# Side-chain edits in a minibinder against PLK4

The target was the cryptic POLO box 1 (CPB1) domain of human serine/threonine-protein kinase PLK4.

Target sequence: TLRSITSPLVAHRLKPIRQKTKKAVVSILDSEEVCVELVKEYASQEYVKEVLQISSDGNTITIYYPNGGRGFPLADRPPSPTDNISRYSFDNLPEKYWRKYQYASRFVQLVRSK

Starting binder: NIYKYIYIYIYIRRRLLRTLKAERFSQDDIDFGLGKFDKFAAEAKAAIQAGGDAPDDDFGVEGLSEEEANLKIFRDMLEDDLELLVRVLRKRR

In silico complex, binder last:
């Protein structure tokens, strides 16, 4: 699979940072976890529709859909997790999340290499 | 087809180079950005070819053949990488 040729991201000892991109916000949190917020626009307002929160060792991925899938207004921090979360290990992450995970991994690699 | 992946890579890499030069990044920053882009592009190509995973649930690949879907995924990943690189480099200067 695509995952079999990559390793988990590592976000240990990185300073907190929040970076908005066209379609997402990618962050390193105070907890050293990495967060990807997928953003969609409705009526000139941006909403967070999907969140991937990745442990600092990259091995645990928590995924949730804010406000029952309706989205939560974009703010200065990720929405709080809901009751309907999915949690996967790196080795068992469904393929549909792989590109989003790699996006976070690339961000961490860039921040760390500076 | 290998030529299609190479053309996508060359095109987007040239866009990255032109962007970094136009924004007057130092040669060291340009070298860093292109180096990371090359690493990410190689990883993306290898992962797509080795995994054989084509379809994405996103709207962008519905109705495409496996090869067309893989090429779109590759292009989308490299374009995302270009944006991320530029934004991270801007923050550091």
């Amino acid at each position: 699979t695509l995952r079999s040729i990559t390793s988990p991201l590592v976000a240990h000892r990185l300073k907190p940072i929040r970076q908005k991109t066209k379609k997402a916000v990618v962050s390193i949190l105070d907890s050293e976890e990495v967060c990807v917020e997928l953003v969609k626009e409705y009526a000139s307002q941006e909403y967070v529709k999907e969140v991937l929160q990745i442990s600092s060792d990259g091995n645990t991925i928590t995924i949730y859909y804010p406000n029952g899938g309706r989205g939560f207004p974009l703010a200065d921090r990720p929405p709080s997790p809901t009751d309907n979360i999915s949690r996967y290990s790196f080795d068992n992450l469904p393929e549909k999340y792989w590109r989003k995970y790699q996006y976070a991994s690339r961000f961490v690699q860039l921040v760390r290499s500076k | 087809n290998i030529y299609k992946y190479i053309y996508i890579y060359i095109y987007i890499r040239r866009r990255l180079l032109r962007t970094l030069k136009a924004e007057r990044f130092s040669q060291d920053d340009i070298d860093f950005g292109l180096g990371k882009f090359d690493k990410f592009a190689a990883e993306a190509k290898a992962a797509i070819q080795a995994g054989g995973d084509a379809p994405d649930d996103d709207f962008g690949v519905e109705g495409l053949s496996e090869e067309e879907a893989n090429l779109k995924i590759f292009r989308d990943m490299l374009e995302d990488d270009l944006e991320l690189l530029v934004r991270v480099l801007r923050k550091r200067r």

All structures and binding outcomes described here are computational predictions, and none was measured.

## Binder helix 2 and the target's C-terminal helix

The first candidate carried Glu43Arg in binder helix 2, where the glutamate had only grazed target Ile5 and Arg106. The edit was predicted to be severely damaging, and the starting binder remained the working design. No reliable pose emerged, but the charge reversal probably set a positive side chain against target Arg106.

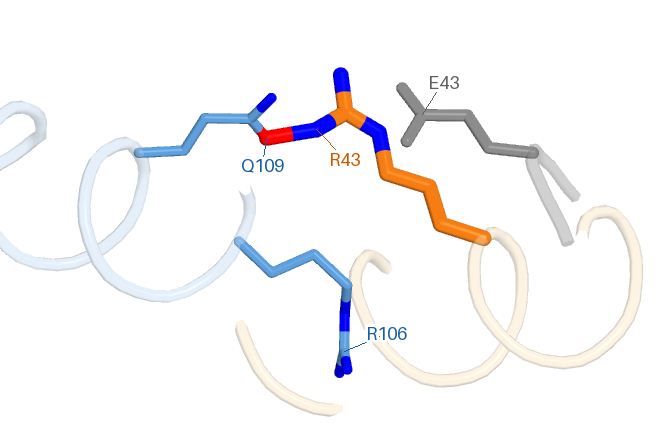
Glu43Arg is shown near target Arg106 and Gln109, with the old side chain gray, the new one orange and target residues blue. Only one of the repeated predictions is pictured each time, with dashes for its possible hydrogen bonds; the text goes by what most predictions agree on, which may be fewer bonds.

Phe32Trp enlarged a helix 2 ring that had rested on target Leu110 and Ser113. The predicted effect was positive, and the edit entered the working design. The tryptophan lay against target Leu110 and Lys114, suggesting that its broader ring better covered the nonpolar parts of both side chains.

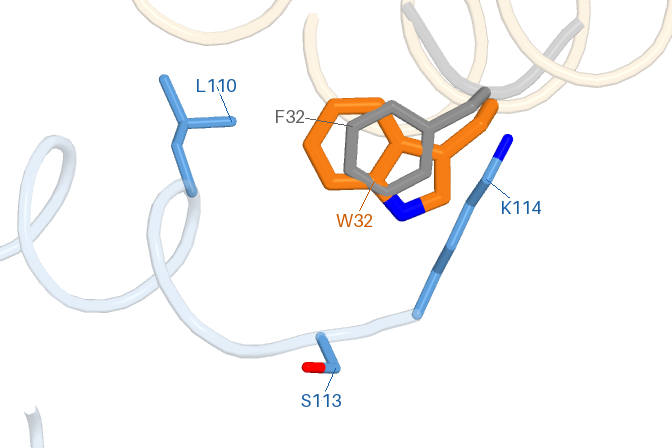
Phe32Trp is shown with target Leu110, Ser113 and Lys114.

Trp32Asp then replaced that ring, seated on target Leu110 and Lys114, with a short acid. By the model, this candidate was less likely to bind, so Trp32 stayed. Aspartate made no consistent target contact. Despite the nearby lysine, the position appeared to need reach and nonpolar surface more than negative charge.

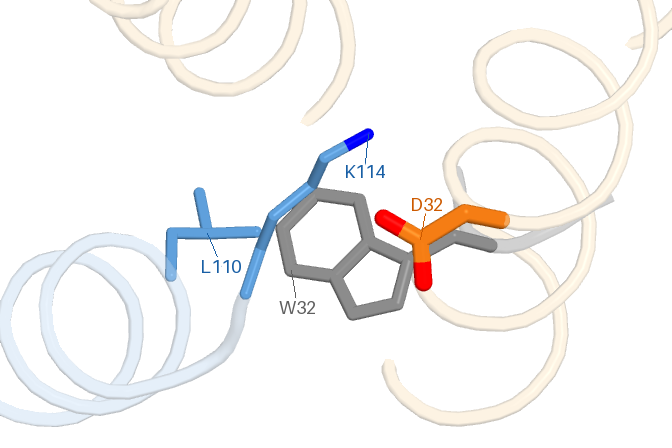
Trp32Asp is shown beside target Leu110 and Lys114.

## The binder face around target Arg99, Arg106 and Leu110

The next candidate combined Ala46Met, Gly51His, Leu85Asp and Lys91Tyr. Binder Ala46 in helix 2 had brushed target Ile5, and loop residue Gly51 had no regular partner. In helix 3, Leu85 had touched target Leu110 and Lys91 target Ile17. The predicted effect was strongly negative, and all four edits were dropped. The binder could not be placed with confidence. Forcing an aspartate against target Leu110 was a plausible cause, although no edit was isolated.

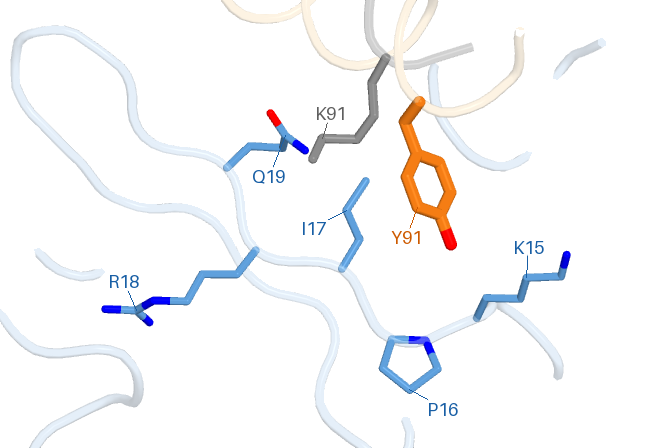
Lys91Tyr is shown alongside target residues Lys15 through Gln19.

Ala44Asn lengthened a helix 2 residue that had scarcely reached target Arg106. It was predicted to be tolerated, with no clear gain, and was not kept. The asparagine hydrogen-bonded to Arg106, but binder Phe40 lost its backbone hydrogen bond to the same residue, so one bond may simply have replaced another.

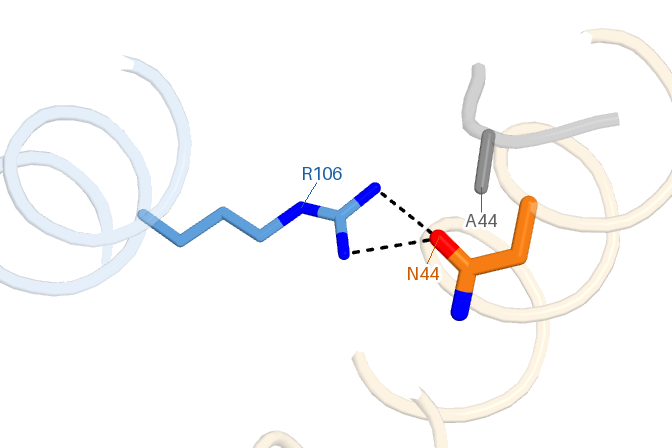
Ala44Asn is shown with target Arg106.

Phe40Asp, Phe59Gln, Asp80Ile and Arg92Phe were introduced together. Binder Phe40 in helix 2 had covered target Arg106, Gln109 and Leu110, and loop residue Phe59 had leaned on target Arg99. In helix 3, Asp80 had met target Tyr103 and Arg92 target Lys114. The model rated this candidate far less likely to bind, and it was set aside. No dependable pose was available. Replacing the central Phe40 ring with a charge may have been costly, but the four effects could not be separated.

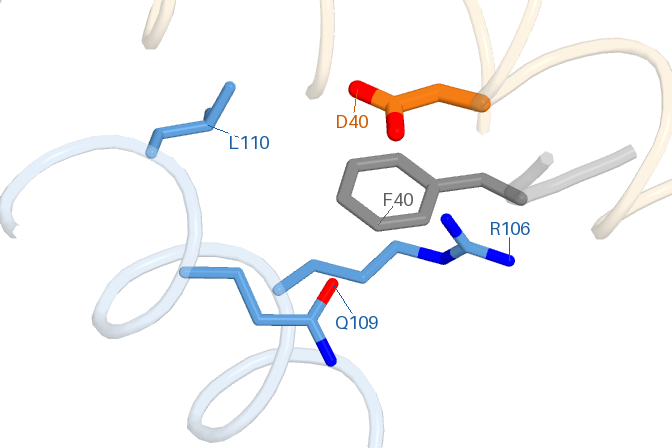
Phe40Asp is shown with target Arg106, Gln109 and Leu110.

Asp76Ser removed a helix 3 charge that had formed a salt bridge with target Arg99. The predicted effect was neutral, and Asp76 was retained. Serine hydrogen-bonded to the same arginine, which may have compensated for the lost ion pair.

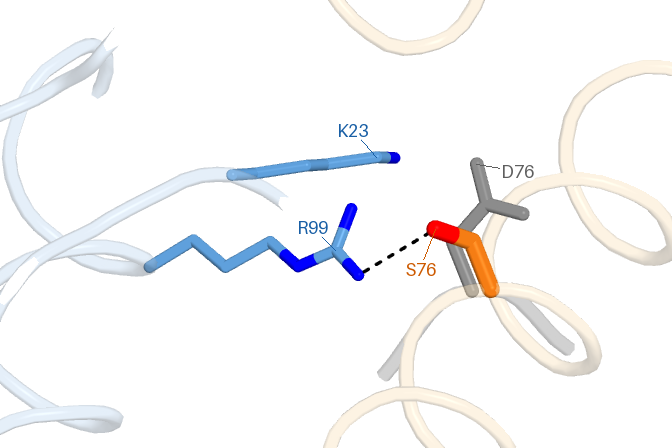
Asp76Ser is shown near target Lys23 and Arg99.

Asp81Gln put a neutral amide in place of the helix 3 acid paired with target Arg106. This was predicted to be highly damaging and was not adopted. The model found no convincing pose, suggesting that this salt bridge mattered much more than the one made by binder Asp76.

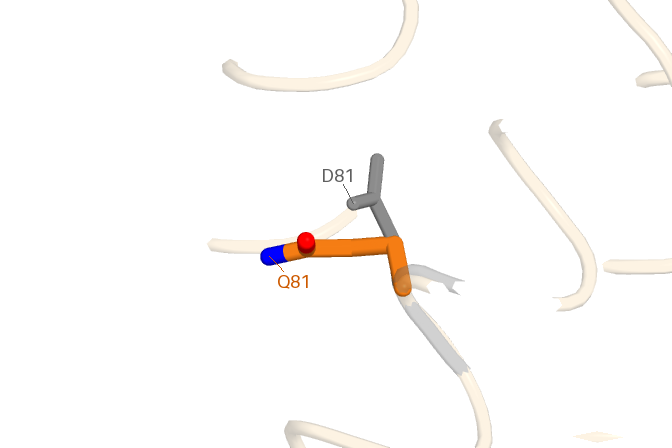
Asp81Gln is shown with the earlier binder laid onto the new pose.

Asp81Trp exchanged the same partner of target Arg106 for a large aromatic residue. The predicted effect was again strongly negative, and Asp81 stayed. The pose was uncertain here too. Tryptophan can stack against arginine, but neither ring nor amide substituted for the acid, pointing to a need for a compact negative charge.

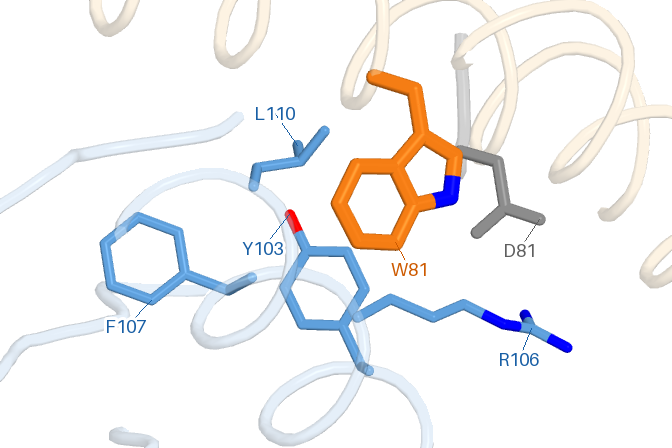
Asp81Trp is shown among target Tyr103, Arg106, Phe107 and Leu110.

## Binder helix 3 and the target segment from Ile17 to Lys23

Arg92Phe was next made alone, near the end of helix 3, where the arginine had pressed against the similarly charged target Lys114. It was predicted to be advantageous and joined Trp32 in the working design. The phenylalanine nestled against target Ile17, Val111 and Lys114, while binder Trp32 gained a hydrogen bond to target Ser113. Relief of repulsion and added nonpolar contact could both have helped. The earlier four-edit combination had concealed this benefit.

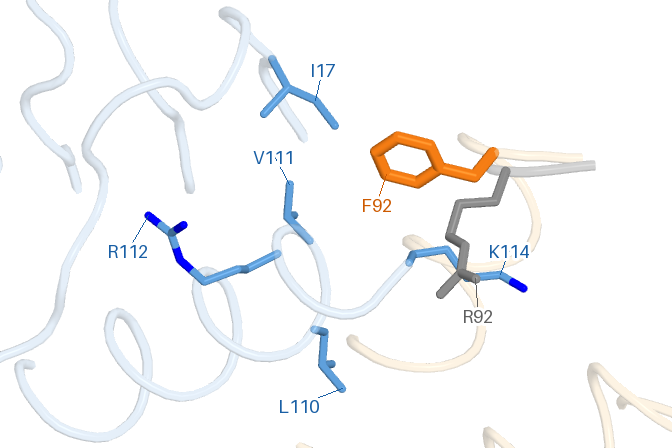
Arg92Phe is shown with target residues including Ile17, Val111 and Lys114.

Phe59Asp in the loop was combined with Asp80Asn, Glu83Asp and Lys91Ala in helix 3. Binder Phe59 had touched target Arg99, while Asp80 had paired with that arginine and met target Tyr103. Binder Glu83 had contacted target Thr21 and Lys22, and Lys91 had reached target Ile17 and the Arg18 backbone. By the model, the candidate was slightly more likely to bind, and all four edits were carried forward.

Binder Asp59 now supplied a salt bridge to target Arg99, and Asn80 only skimmed target Tyr103. Binder Asp83 kept the contact with target Thr21 and the hydrogen bond to the Lys22 backbone, while Ala91 met target Gln19. A more acidic loop may have suited this basic surface, but no single edit could be credited.

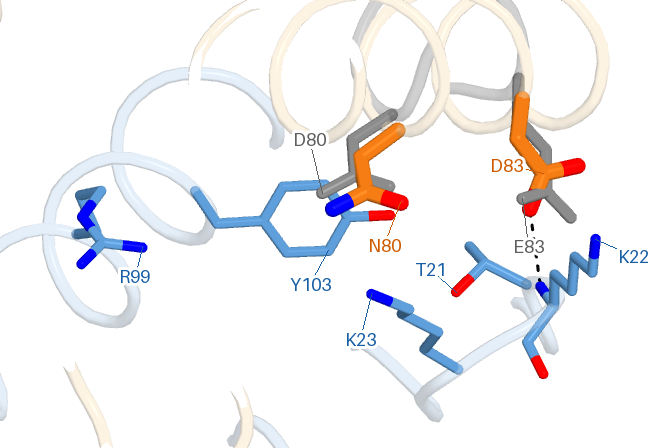
Glu83Asp and Asp80Asn are shown with target Thr21, Lys22, Lys23, Arg99 and Tyr103.

## The interface rim and the acidic binder loop

Ala44Asn was repeated in this background, where the alanine still made only marginal contact with target Arg106. Predicted binding was essentially unchanged, and Ala44 stayed. The hydrogen bond to Arg106 reappeared, but binder Asp81 lost its packing against that arginine, again suggesting an even exchange.

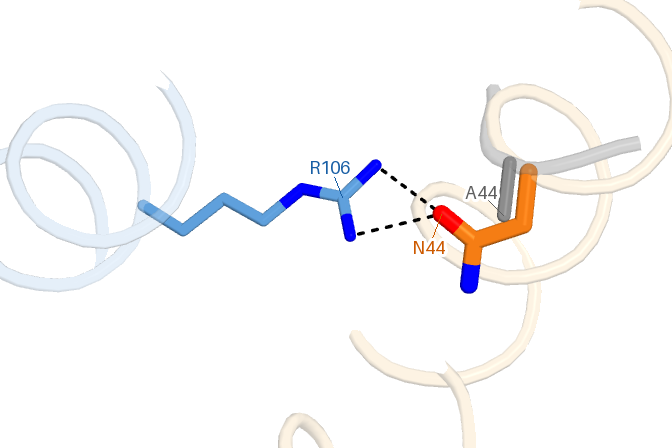
Ala44Asn is shown next to target Arg106.

Arg87Val shortened a helix 3 residue that had hydrogen-bonded to the backbone of target Lys20. The edit was predicted to be tolerated but was not adopted. Valine sat against target Gln19 and Thr21, so close packing may have offset the missing bond.

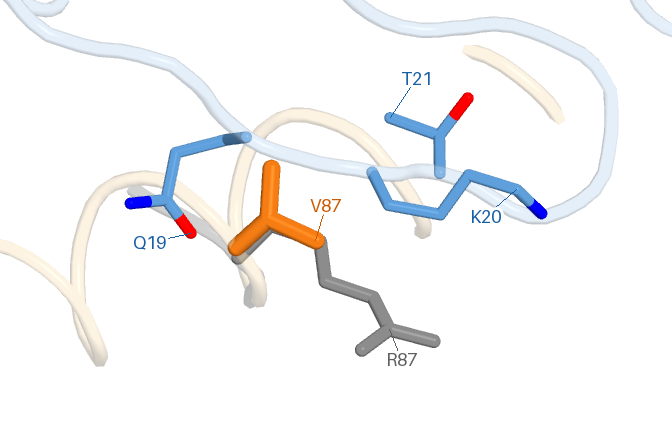
Arg87Val is shown with target Gln19, Lys20 and Thr21.

Asp76Ser was also repeated, now that the aspartate had no persistent target partner. The model found the candidate about as likely to bind as the working design, which was retained. Serine made only glancing contact with target Lys23 and Arg99. Binder Asp58 and Asp56, respectively, formed salt bridges to those residues, suggesting that the loop could serve this patch.

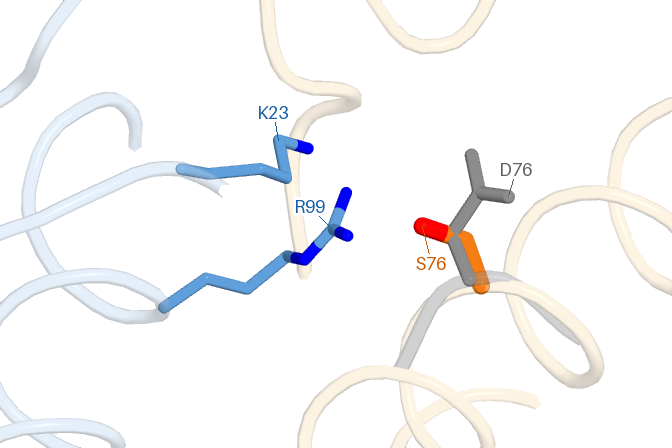
Asp76Ser is shown beside target Lys23 and Arg99.

Another candidate carried Lys36Met, Asp53Val, Arg87Ile and Phe92Asn. Binder Lys36 in helix 2 had lain on target Leu110, and loop residue Asp53 near the like charge of target Glu95. Binder Arg87 had bonded to the target Lys20 backbone, and Phe92 had contacted target Ile17, Val111 and Lys114. The net predicted effect was neutral, and none of the edits was kept.

Met36 still touched target Leu110, Val53 met target Arg99, and Ile87 reached target Gln19, Thr21 and Phe107. Asn92 retained only target Lys114. Gains elsewhere may have balanced the lost ring, or avoiding a positive charge may have been what mattered most at binder position 92.

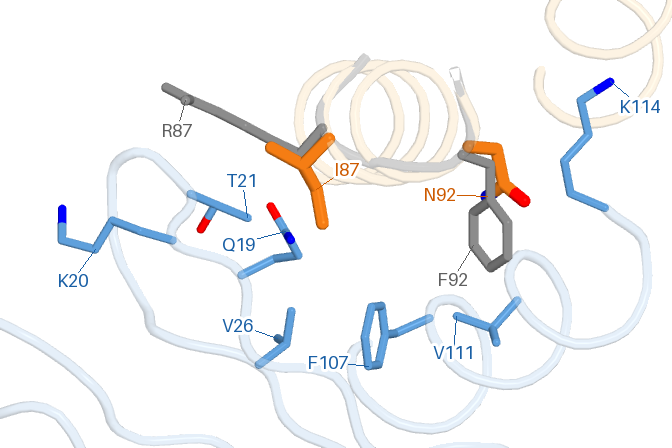
Arg87Ile and Phe92Asn are shown with target residues including Gln19, Thr21, Phe107, Val111 and Lys114.

Asp53Gly removed the loop acid near target Glu95 as a single edit. It was predicted to be tolerated without benefit, and Asp53 remained. The glycine backbone hydrogen-bonded to target Arg99. Any repulsion from target Glu95 had probably been mild, perhaps because the loop could shift.

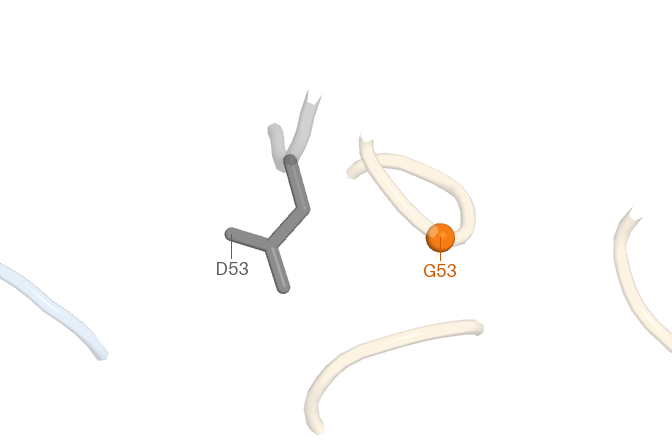
Asp53Gly is shown with the earlier binder superimposed on the new pose.

## The surroundings of target Tyr103 and Arg106

Phe40Val was combined with the helix 3 edits Ile73Asp, Asn80Met and Asp83Tyr. Binder Phe40 had rested on target Arg106 and Leu110, and Ile73 on target Arg99. Binder Asn80 had grazed target Tyr103, while Asp83 had engaged target Thr21 and the Lys22 backbone. The set was predicted to be severely damaging and was discarded.

Val40 and Asp73 made no lasting target contacts, and binder Glu43 lost the salt bridge it had by then formed with target Arg106. Met80 lay against target Tyr103 and Arg106, and Tyr83 against target Thr21 and Lys22, apparently without compensating. Both candidates lacking Phe40 fared much worse in the model, which implicated the ring without isolating it.

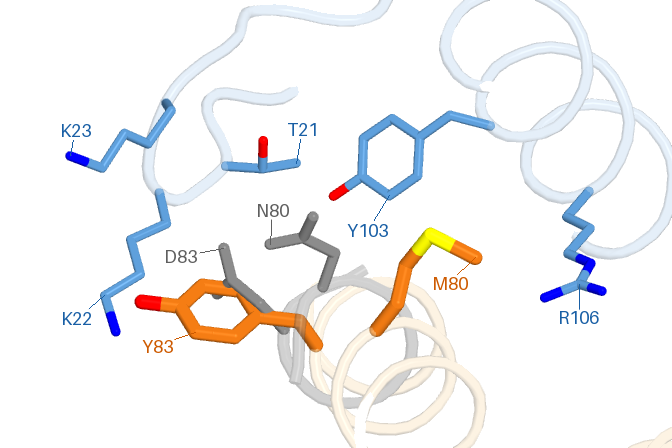
Asp83Tyr and Asn80Met are shown with target Thr21, Lys22, Lys23, Tyr103 and Arg106.

Ala44Thr added a hydroxyl where alanine had just reached target Arg106. The predicted effect was negligible, and the edit was not kept. Like asparagine, threonine hydrogen-bonded to the arginine, which was probably already well served by binder Phe40, Glu43 and Asp81.

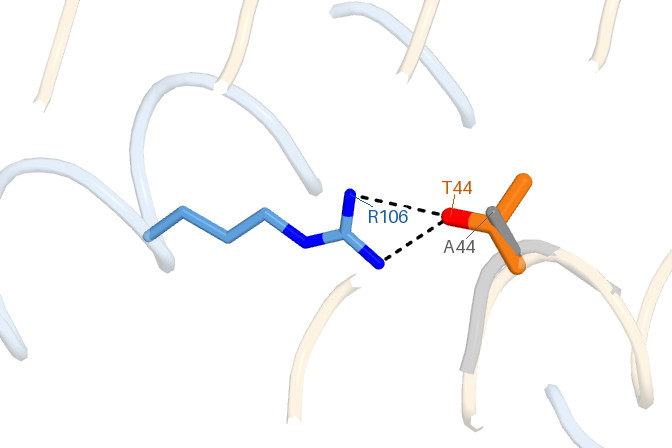
Ala44Thr is shown with target Arg106.

## The whole interface

The best design carried Phe32Trp, Phe59Asp, Asp80Asn, Glu83Asp, Lys91Ala and Arg92Phe. By the model, it was far more likely to bind than the starting binder, and its interface was predicted with confidence.

Final binder: NIYKYIYIYIYIRRRLLRTLKAERFSQDDIDWGLGKFDKFAAEAKAAIQAGGDAPDDDDGVEGLSEEEANLKIFRDMLENDLDLLVRVLRAFR

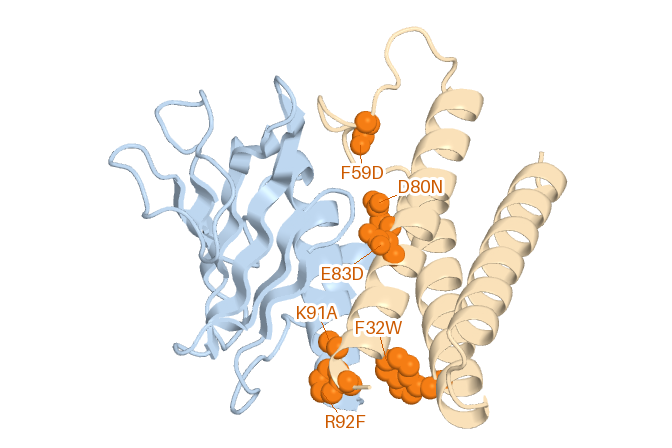
The final complex is shown with the target pale blue, the binder pale orange and the side chains that differ from the start as orange spheres.

The predictions favored a nonpolar binder face over target Phe107 and Leu110, formed by binder Phe40, Leu84, Leu85 and Val88, although none of these was edited alone. Single edits supported aromatic residues near the target's C-terminus, with tryptophan at binder position 32 and phenylalanine at 92. They also favored acids facing target Arg106, most clearly binder Asp81, with Glu43 alongside. Binder loop acids paired with target Lys40, Arg99 and Lys100, though their partners changed readily, and binder positions 44, 53, 76 and 87 accepted the alternatives tried without gain.

The predictions argued against arginine at binder positions 43 and 92, both near basic target residues, against aspartate at 32, and against removing the charge at 81. Less directly, they disfavored losing the ring at binder position 40 or placing an acid at 85.